Student: The target is acetyl-CoA carboxylase from Lactobacillaceae: MKTAVQHVDVMEERINHYFKPHIRARYQIQIVNDKFDHSFNFFFLYKMGNENTRSIPIRVIKDYDWVYFEKIVRELHRRVNFTLRFTGFTGEIWQSNGKMIPRYM

The starting design is an antibody Fv: VH: EVQLVQSGAEVKKPGASVKVSCKASGYTPRFYGMHWVRQAPGQGLEWIGGIILFDDKTFYRRKFQGRVTMTADTSTSTVYMELSSLRSEDTAVYYCARSYRFPFILGYWGQGTLVTVSS VL: DVQVTQSPSSLSASVGDRVTITCRSSESLQDSDGVIFLSWYLHKPGKAPQLLIYEGSNRVSGVPDRFSGSGSGTDFTLTISSLQPEDFATYYCQQYYDDPLTFGQGTKVEIK

Co-folded model of the target and the binder:
């Protein structure tokens, strides 16, 4: 089992492969709660200028442990400070403080 | 918490150069830009340029082209702005700023560095 | 270069007043998805500027909800719904649609 840091290292390397700086570039990380497969799926969303948004898979976390998930998200947020978009988390909470996971952070 | 600490005030003669440093606390992702903005006495904010840390790509406002150089040292989390051929109208407070969310949104600002150009 | 022009250049207001500042761009700041490339800043003498609003209307975390941004195309507005003592400052709009980045000339909000 990889640590949160090791997972985020992989995510960052994938992002580096596709990242192209541009004045109107927008970046997001979409995090999908796949309740059917019991996984958390991470996507790098990237739009440069007037181009269509690209969605690049960067990691699938198959260990459906919510404490572990929260550690991964904290490390990711520390590193990239992109907008995080949460899909499929309506009503879910952070284990550390019991607050609801927002649609965006 | 991102904090940006700039080098101290400078007094320069016309024709000299100044190099201002800006050190970011903590980890600074490669995906962000570091920008320089100045404010001359009685004037508004003026963007000088920026450097994108991913590939050190620089963007300079045309009026500074040829007089400004921006560099980054990722090992020390420090960026530098050097402005040469100084004139009295270059007297200003110089701010560094790190991007927020996207490379060209100036979300975190240093304390400012006063550069005074006088004979 | 894309220019942005603020109105008014200064204003006097009292605590509790609703304040509106406009920013007009020489070119549209909106992309094909409708995303707006405009930011608003607060600046007090002797302090670093502070980002308030990005993408035209998105408040930065920790910015009070009395600050709101609106507008589209070339015309944008910053509104302070109920002015507080700490809000007396100079406000700048800034476009990041095209290189070079450009600021408005500033709007000084003074106590009446």
């Amino acid at each position: 089992m990889k640590t949160a840091v090791q997972h985020v290292d992989v995510m960052e390397e994938r992002i580096n492969h596709y990242f192209k700086p541009h004045i109107r570039a927008r970046y997001q990380i979409q995090i999908v709660n796949d309740k059917f497969d019991h996984s958390f799926n991470f996507f790098f969303l990237y739009k440069m200028g007037n181009e269509n948004t690209r969605s690049i898979p960067i990691r699938v976390i198959k260990d459906y442990d919510w404490v572990y998930f929260e550690k991964i998200v904290r490390e990711l947020h520390r590193r990239v400070n992109f907008t995080l978009r949460f899909t499929g988390f309506t009503g879910e909470i952070w284990q550390s403080n019991g607050k609801m996971i927002p649609r965006y952070m | 918490e991102v904090q940006l600490v700039q080098s101290g005030a400078e007094v320069k003669k016309p024709g000299a150069s100044v190099k201002v440093s800006c050190k970011a606390s903590g980890y600074t992702p490669r995906f962000y830009g570091m920008h320089w903005v100045r404010q001359a006495p009685g004037q508004g904010l003026e963007w000088i340029g920026g450097i994108i840390l991913f590939d050190d790509k620089t963007f300079y406002r045309r009026k500074f082209q040829g007089r400004v150089t921006m560099t980054a040292d990722t090992s020390t989390s420090t960026v530098y702005m050097e402005l040469s051929s100084l004139r009295s109208e270059d007297t200003a407070v110089y701010y560094c700023a790190r991007s927020y969310r996207f490379p060209f949104i100036l979300g975190y600002w240093g304390q400012g560095t006063l550069v005074t150009v006088s004979s | 270069d894309v220019q942005v022009t603020q109105s008014p250049s200064s204003l006097s207001a009292s605590v509790g007043d609703r304040v509106t500042i406009t920013c007009r761009s020489s070119e549209s700041l909106q992309d094909s998805d409708g995303v707006i490339f405009l930011s608003w800043y607060l600046h007090k003498p002797g302090k670093a500027p502070q980002l308030l609003i990005y993408e035209g209307s998105n408040r930065v975390s920790g910015v009070p909800d009395r600050f709101s941004g609106s507008g589209s195309g070339t015309d944008f507005t910053l509104t302070i719904s109920s002015l507080q003592p700490e809000d007396f400052a100079t406000y700048y709009c800034q476009q990041y649609y095209d290189d070079p980045l450009t600021f408005g000339q500033g709007t000084k909000v003074e106590i009446k």

How does it sit on the target?

Tutor: The structures, and the effect of every substitution, are computed predictions rather than measurements. Numbering is sequential along each chain; binder residues are marked VH or VL, and unmarked ones are the target's.

VH F31 nestles among E12, I15, N16, F19, V80 and F82, while VH Y27 and VH P29 rest against R79. A target loop runs across both chains: F19 meets VH F54, P21 meets VH I52, and I23 meets VH F104 and VL L101. VH F102 lies against R26 and Y27, and VH R101 hydrogen-bonds to T83 and the backbone of M105. VL faces a basic patch, where VL D33 forms salt bridges with R26 and K47, and VL D98 with R24.

Student: What happens in the first trial, VH F31S + VH F104W?

Tutor: The design is predicted to bind worse, so the start remains the best design so far. Serine removes the ring that fills the patch around I15, F19 and F82, and tryptophan enlarges the one against H22 and I23. The variant has no reliable placement, and either lost packing or crowding could be responsible.

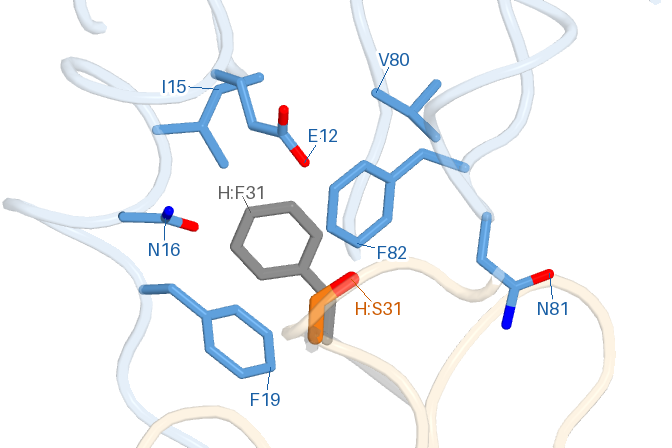
VH F31S near target I15, F19 and F82, with the old side chain gray, the new one orange and target residues blue. Only one of the repeated predictions is pictured each time, with dashes for its possible hydrogen bonds; the description keeps to bonds found in a majority of the models.

Student: And VL D31L?

Tutor: That is predicted to bind better, and it is carried forward. The aspartate only grazes R26, K47, G49 and N50, whereas leucine settles against the loop at G49 and N50. VL S32 gains a backbone hydrogen bond to N50, although VL D33 loses its hold on K47. This loop seems to suit nonpolar packing more than a loosely engaged charge.

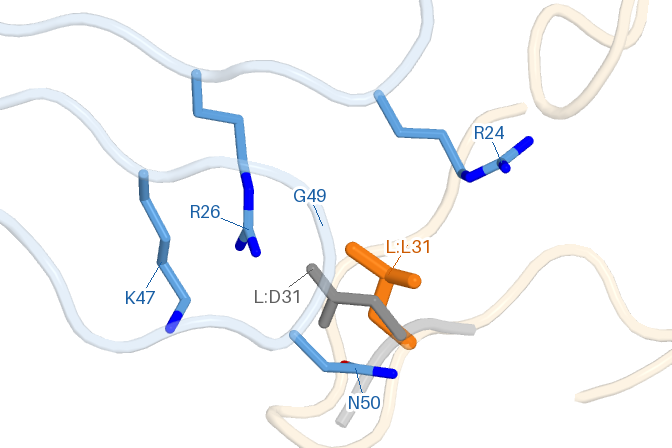
VL D31L with target R26, K47, G49 and N50.

Student: What about VL L101E?

Tutor: By the model, it is less likely to bind than the best design so far. Both side chains only brush I23, so the contacts don't explain the drop.

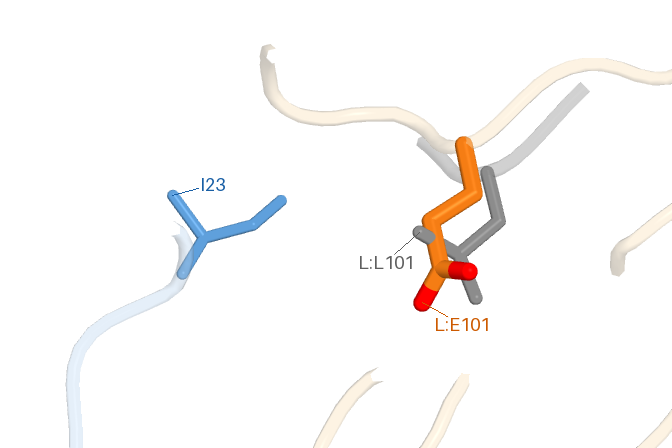
VL L101E beside target I23.

Student: How does VH I52D + VH F102G fare?

Tutor: Predicted binding is about the same, and neither is kept. Aspartate rests on P21 as isoleucine does. Glycine gives up the ring's contact with R26, while VH R101 gains a backbone-to-backbone hydrogen bond with N81 and VH P103 reaches P21. Gains and losses may cancel, but the two effects can't be separated.

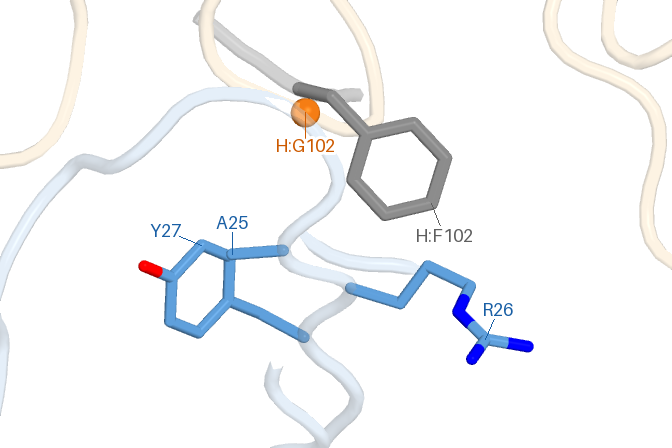
VH F102G with target A25, R26 and Y27.

Student: What does VL Y97F do?

Tutor: It leaves predicted binding essentially unchanged, so tyrosine stays. Either ring lies against R24, and the hydrogen bond to that arginine comes from the binder's backbone. The hydroxyl therefore looks dispensable.

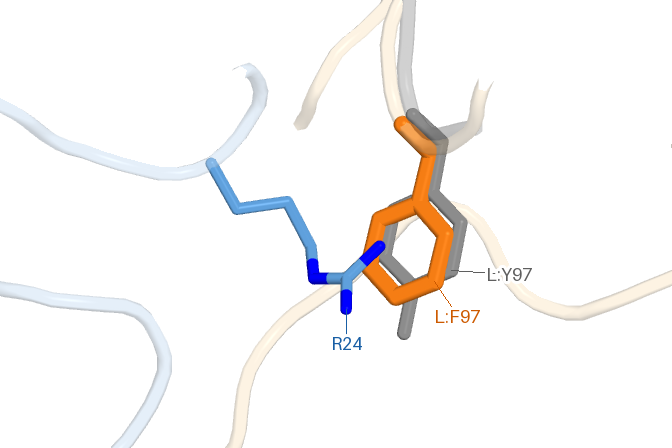
VL Y97F beside target R24.

Student: And VH F54Y + VH R101G?

Tutor: This pair is predicted to bind worse. Tyrosine adds a hydroxyl to the ring against N16 and F19, and glycine removes the side chain that hydrogen-bonds to T83 while making the loop more flexible. No dependable structure emerges, and either substitution could carry the cost.

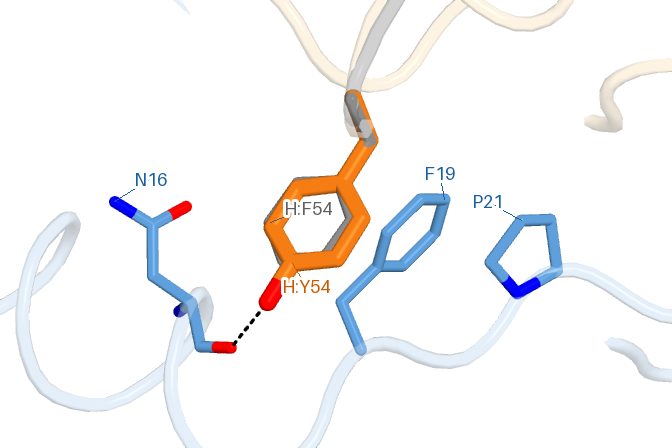
VH F54Y with target N16, F19 and P21.

Student: What about VH I52P?

Tutor: The model makes it less likely to bind. Isoleucine sits against P21, and the proline variant cannot be placed with confidence. Since aspartate is tolerated here alongside VH F102G, the trouble may be proline's restricted backbone and missing amide hydrogen more than the loss of isoleucine.

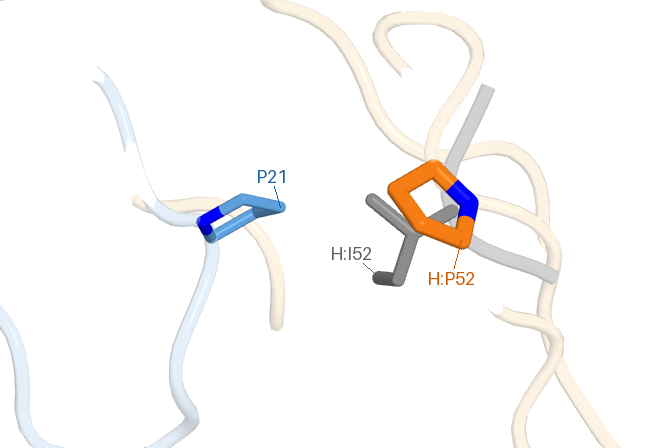
VH I52P beside target P21.

Student: How does VH P29F compare?

Tutor: It is predicted to bind worse. Proline leans on R79 in a target helix, whereas phenylalanine finds no lasting contact despite its size. The compact proline probably fits that surface and may also hold the binder's loop in shape.

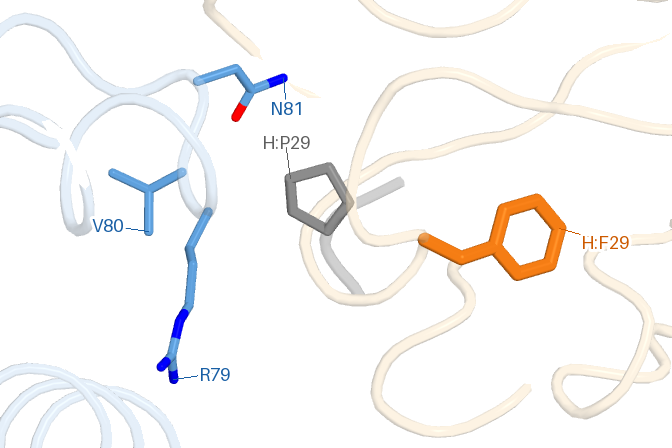
VH P29F with target R79, V80 and N81.

Student: What comes of VH F102I + VL F37D?

Tutor: The design is predicted to bind far worse, with no trustworthy pose. Two rings that lie against arginines go at once: VH F102 at R26 and VL F37 at R24. An aromatic face suits arginine's flat charged group, and aspartate may not replace that packing despite its opposite charge. Still, this trial doesn't isolate either substitution.

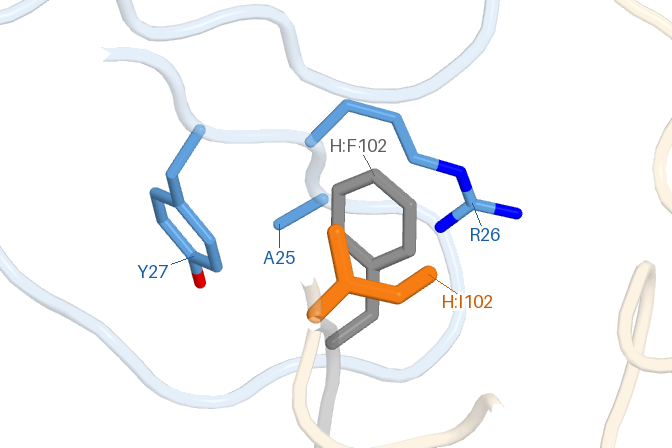
VH F102I with target A25, R26 and Y27.

Student: And VH R98S?

Tutor: It is about as likely to bind, by the model, and isn't adopted. Arginine only skims N81, and serine makes no consistent contact, so there seems little to lose at the interface.

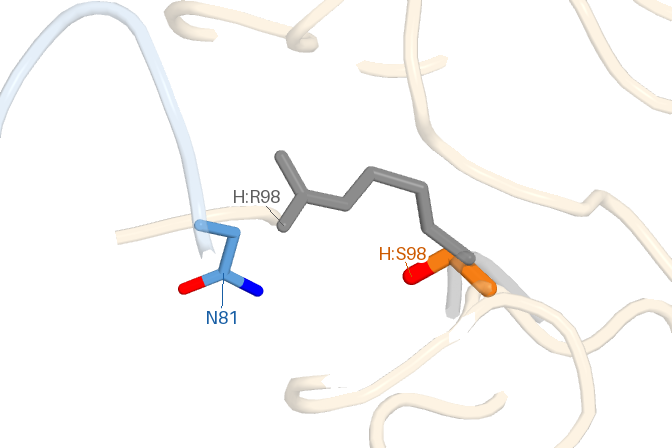
VH R98S near target N81.

Student: What happens with VL L101N?

Tutor: It is far less likely to bind, by the model, and its placement is uncertain. Leucine's marginal contact with I23 hardly accounts for that. Both polar replacements here fare worse, so leucine may support the antibody's own packing, as this part of VL commonly meets VH.

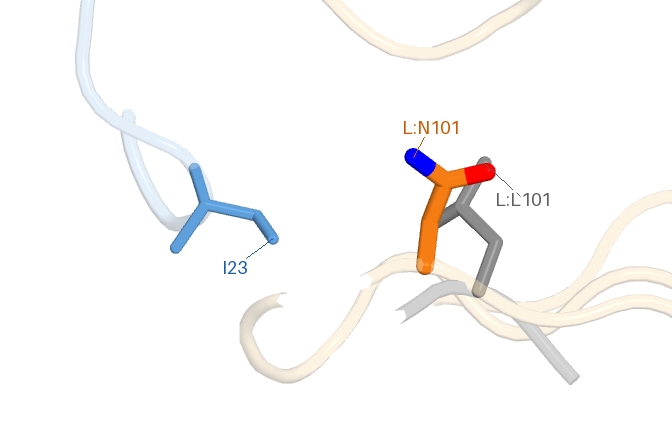
VL L101N beside target I23.

Student: What about VH Y32F?

Tutor: Predicted binding holds about level, and tyrosine is retained. It hydrogen-bonds to the backbones of N81 and F82 and lies against both, while phenylalanine keeps only the packing with N81. Those bonds apparently add little, perhaps because they merely replace bonds to water.

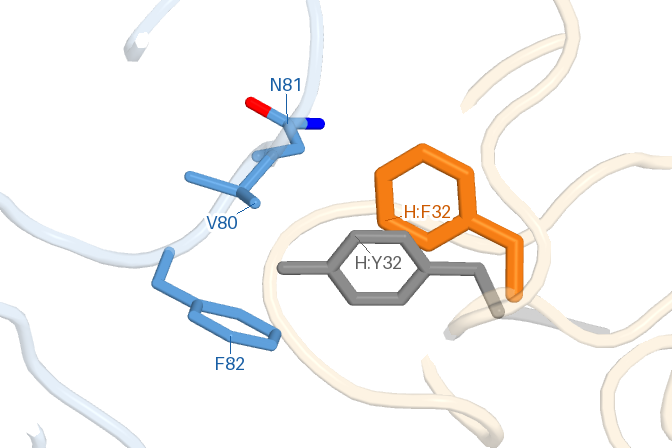
VH Y32F with target V80, N81 and F82.

Student: And VH F54K?

Tutor: It is predicted to bind about equally well, so phenylalanine stays. Lysine covers the same N16 and F19, plausibly with its hydrocarbon stem. Elsewhere, VH Y27 gains packing against E12, and VH R101 against T83. An aromatic ring doesn't appear essential here.

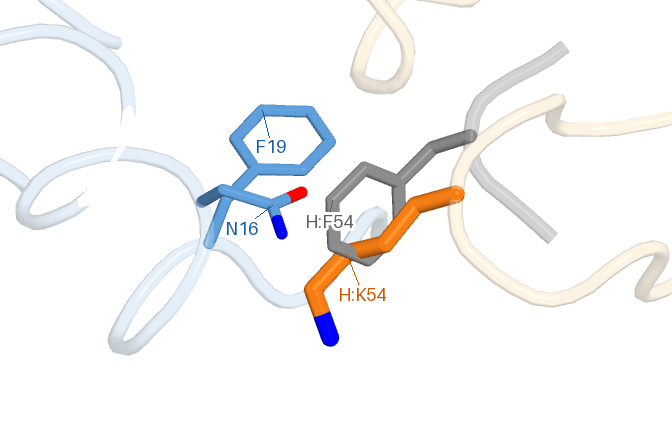
VH F54K with target N16 and F19.

Student: How does VH P103L + VL S32Q do?

Tutor: It is predicted to bind far better, and both join VL D31L in the best design so far. Proline touches only target Y27, whereas leucine spans F19, P21 and Y27, a nonpolar cluster suited to its branched side chain. Glutamine keeps the backbone hydrogen bond to N50 and trades serine's side-chain bond for packing there.

VH F54 also reaches P21, and the backbones of VH S99 and VH R101 bond to N81, though VH F104 loses H22. Filling the cluster is a plausible explanation, but neither substitution is tested alone.

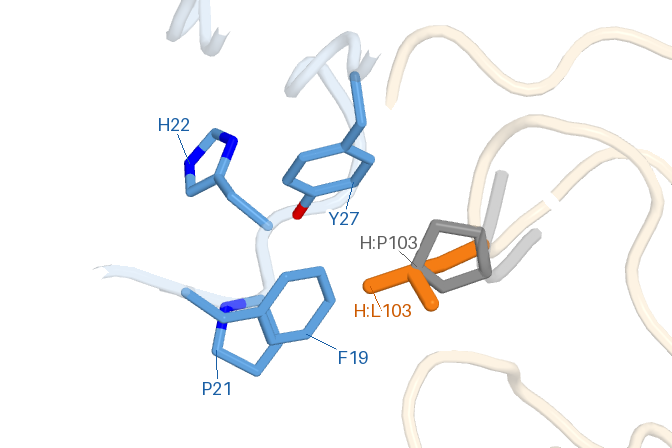
VH P103L with target F19, P21, H22 and Y27.

Student: What does VL D33Q do on that background?

Tutor: The variant is predicted to bind worse. Aspartate's salt bridge with R26 gives way to a hydrogen bond from neutral glutamine to K47. VL E55 picks up R26, apparently without making up the loss, and VH F31 slips off N16.

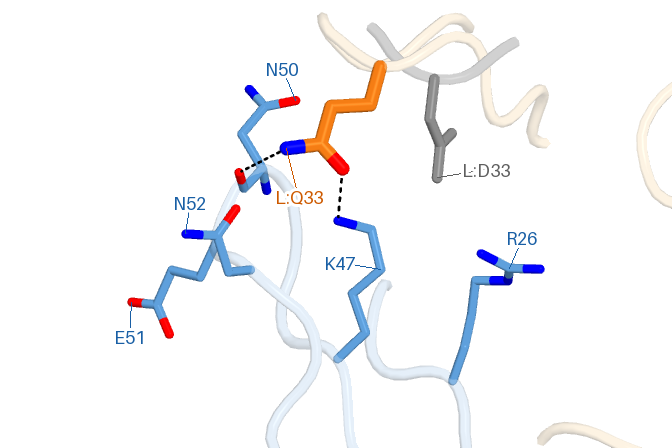
VL D33Q with target R26, K47 and N50.

Student: And VH Y100F?

Tutor: The prediction hardly moves, and the substitution is left out. Either ring makes only glancing contact with N81, so the hydroxyl seems to have little to do.

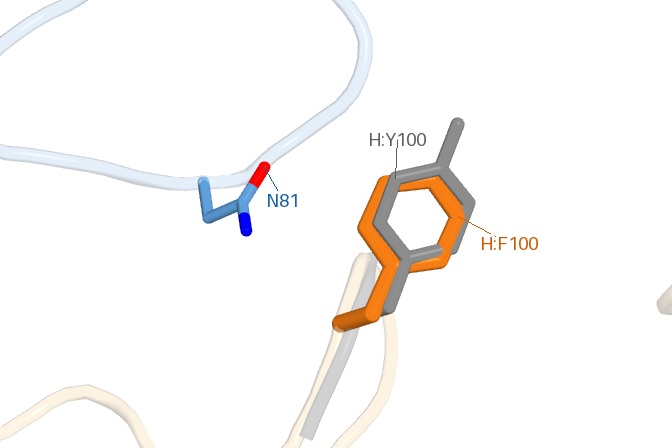
VH Y100F near target N81.

Student: What about VL D33W?

Tutor: By the model, it is less likely to bind. Tryptophan lies against R26 and K47 and hydrogen-bonds to the backbone of G49, and VL E55 again pairs with R26. Yet the aspartate's own salt bridge is gone. Two quite different neutral replacements fall short, which suggests that charge matters more here than added contact.

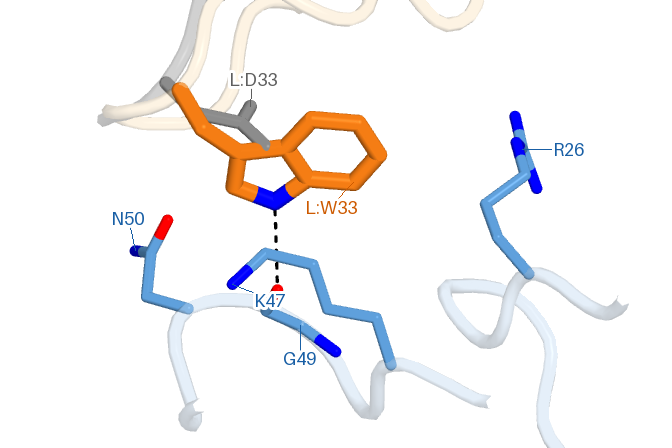
VL D33W with target R26, K47, G49 and N50.

Student: And VH F102S?

Tutor: It is predicted to bind better and is kept. Phenylalanine presses against R26 and Y27, while serine scarcely reaches A25 and Y27. The contacts alone don't explain the gain, though a small polar residue might let the loop around VH L103 settle more easily.

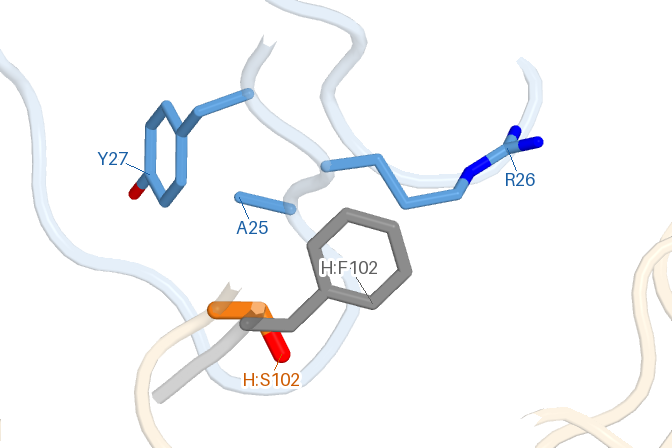
VH F102S with target A25, R26 and Y27.

Student: Which design ranks highest overall?

Tutor: The one carrying VH F102S + VH P103L + VL D31L + VL S32Q, which is predicted to bind far better than the start, with a confidently modelled interface.

Its sequence is: VH: EVQLVQSGAEVKKPGASVKVSCKASGYTPRFYGMHWVRQAPGQGLEWIGGIILFDDKTFYRRKFQGRVTMTADTSTSTVYMELSSLRSEDTAVYYCARSYRSLFILGYWGQGTLVTVSS VL: DVQVTQSPSSLSASVGDRVTITCRSSESLQLQDGVIFLSWYLHKPGKAPQLLIYEGSNRVSGVPDRFSGSGSGTDFTLTISSLQPEDFATYYCQQYYDDPLTFGQGTKVEIK

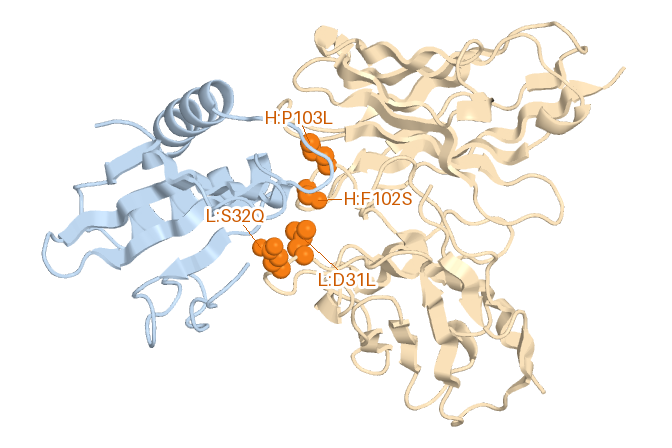
The final complex, with the target pale blue, the binder pale orange and side chains that differ from the start as orange spheres.

Student: So what does this target want from a binder?

Tutor: The predictions favor nonpolar side chains around F19 and P21, supplied by VH F31 and VH L103, with VH F104 on I23 and a small serine at VH 102. Binder backbone groups hydrogen-bond to N81, and VH R101 reaches T83. On the basic side, they favor aspartate at VL 33 facing R26, and leucine at VL 31 against G49 and N50, next to VL Q32. R24 is held by VL F37, VL Y97 and VL D98. Support for VH 31, 101, 103 and 104 and for VL 32 and 37 comes from contacts and paired substitutions, and for VL D98 from contacts alone.

There is latitude at VH 54 and VH 98, and the hydroxyls at VH 32, VH 100 and VL 97 each look optional. The predictions argue against polar residues at VL 101, proline at VH 52, phenylalanine at VH 29, and giving up the charge at VL 33, even for a residue that touches more of the target.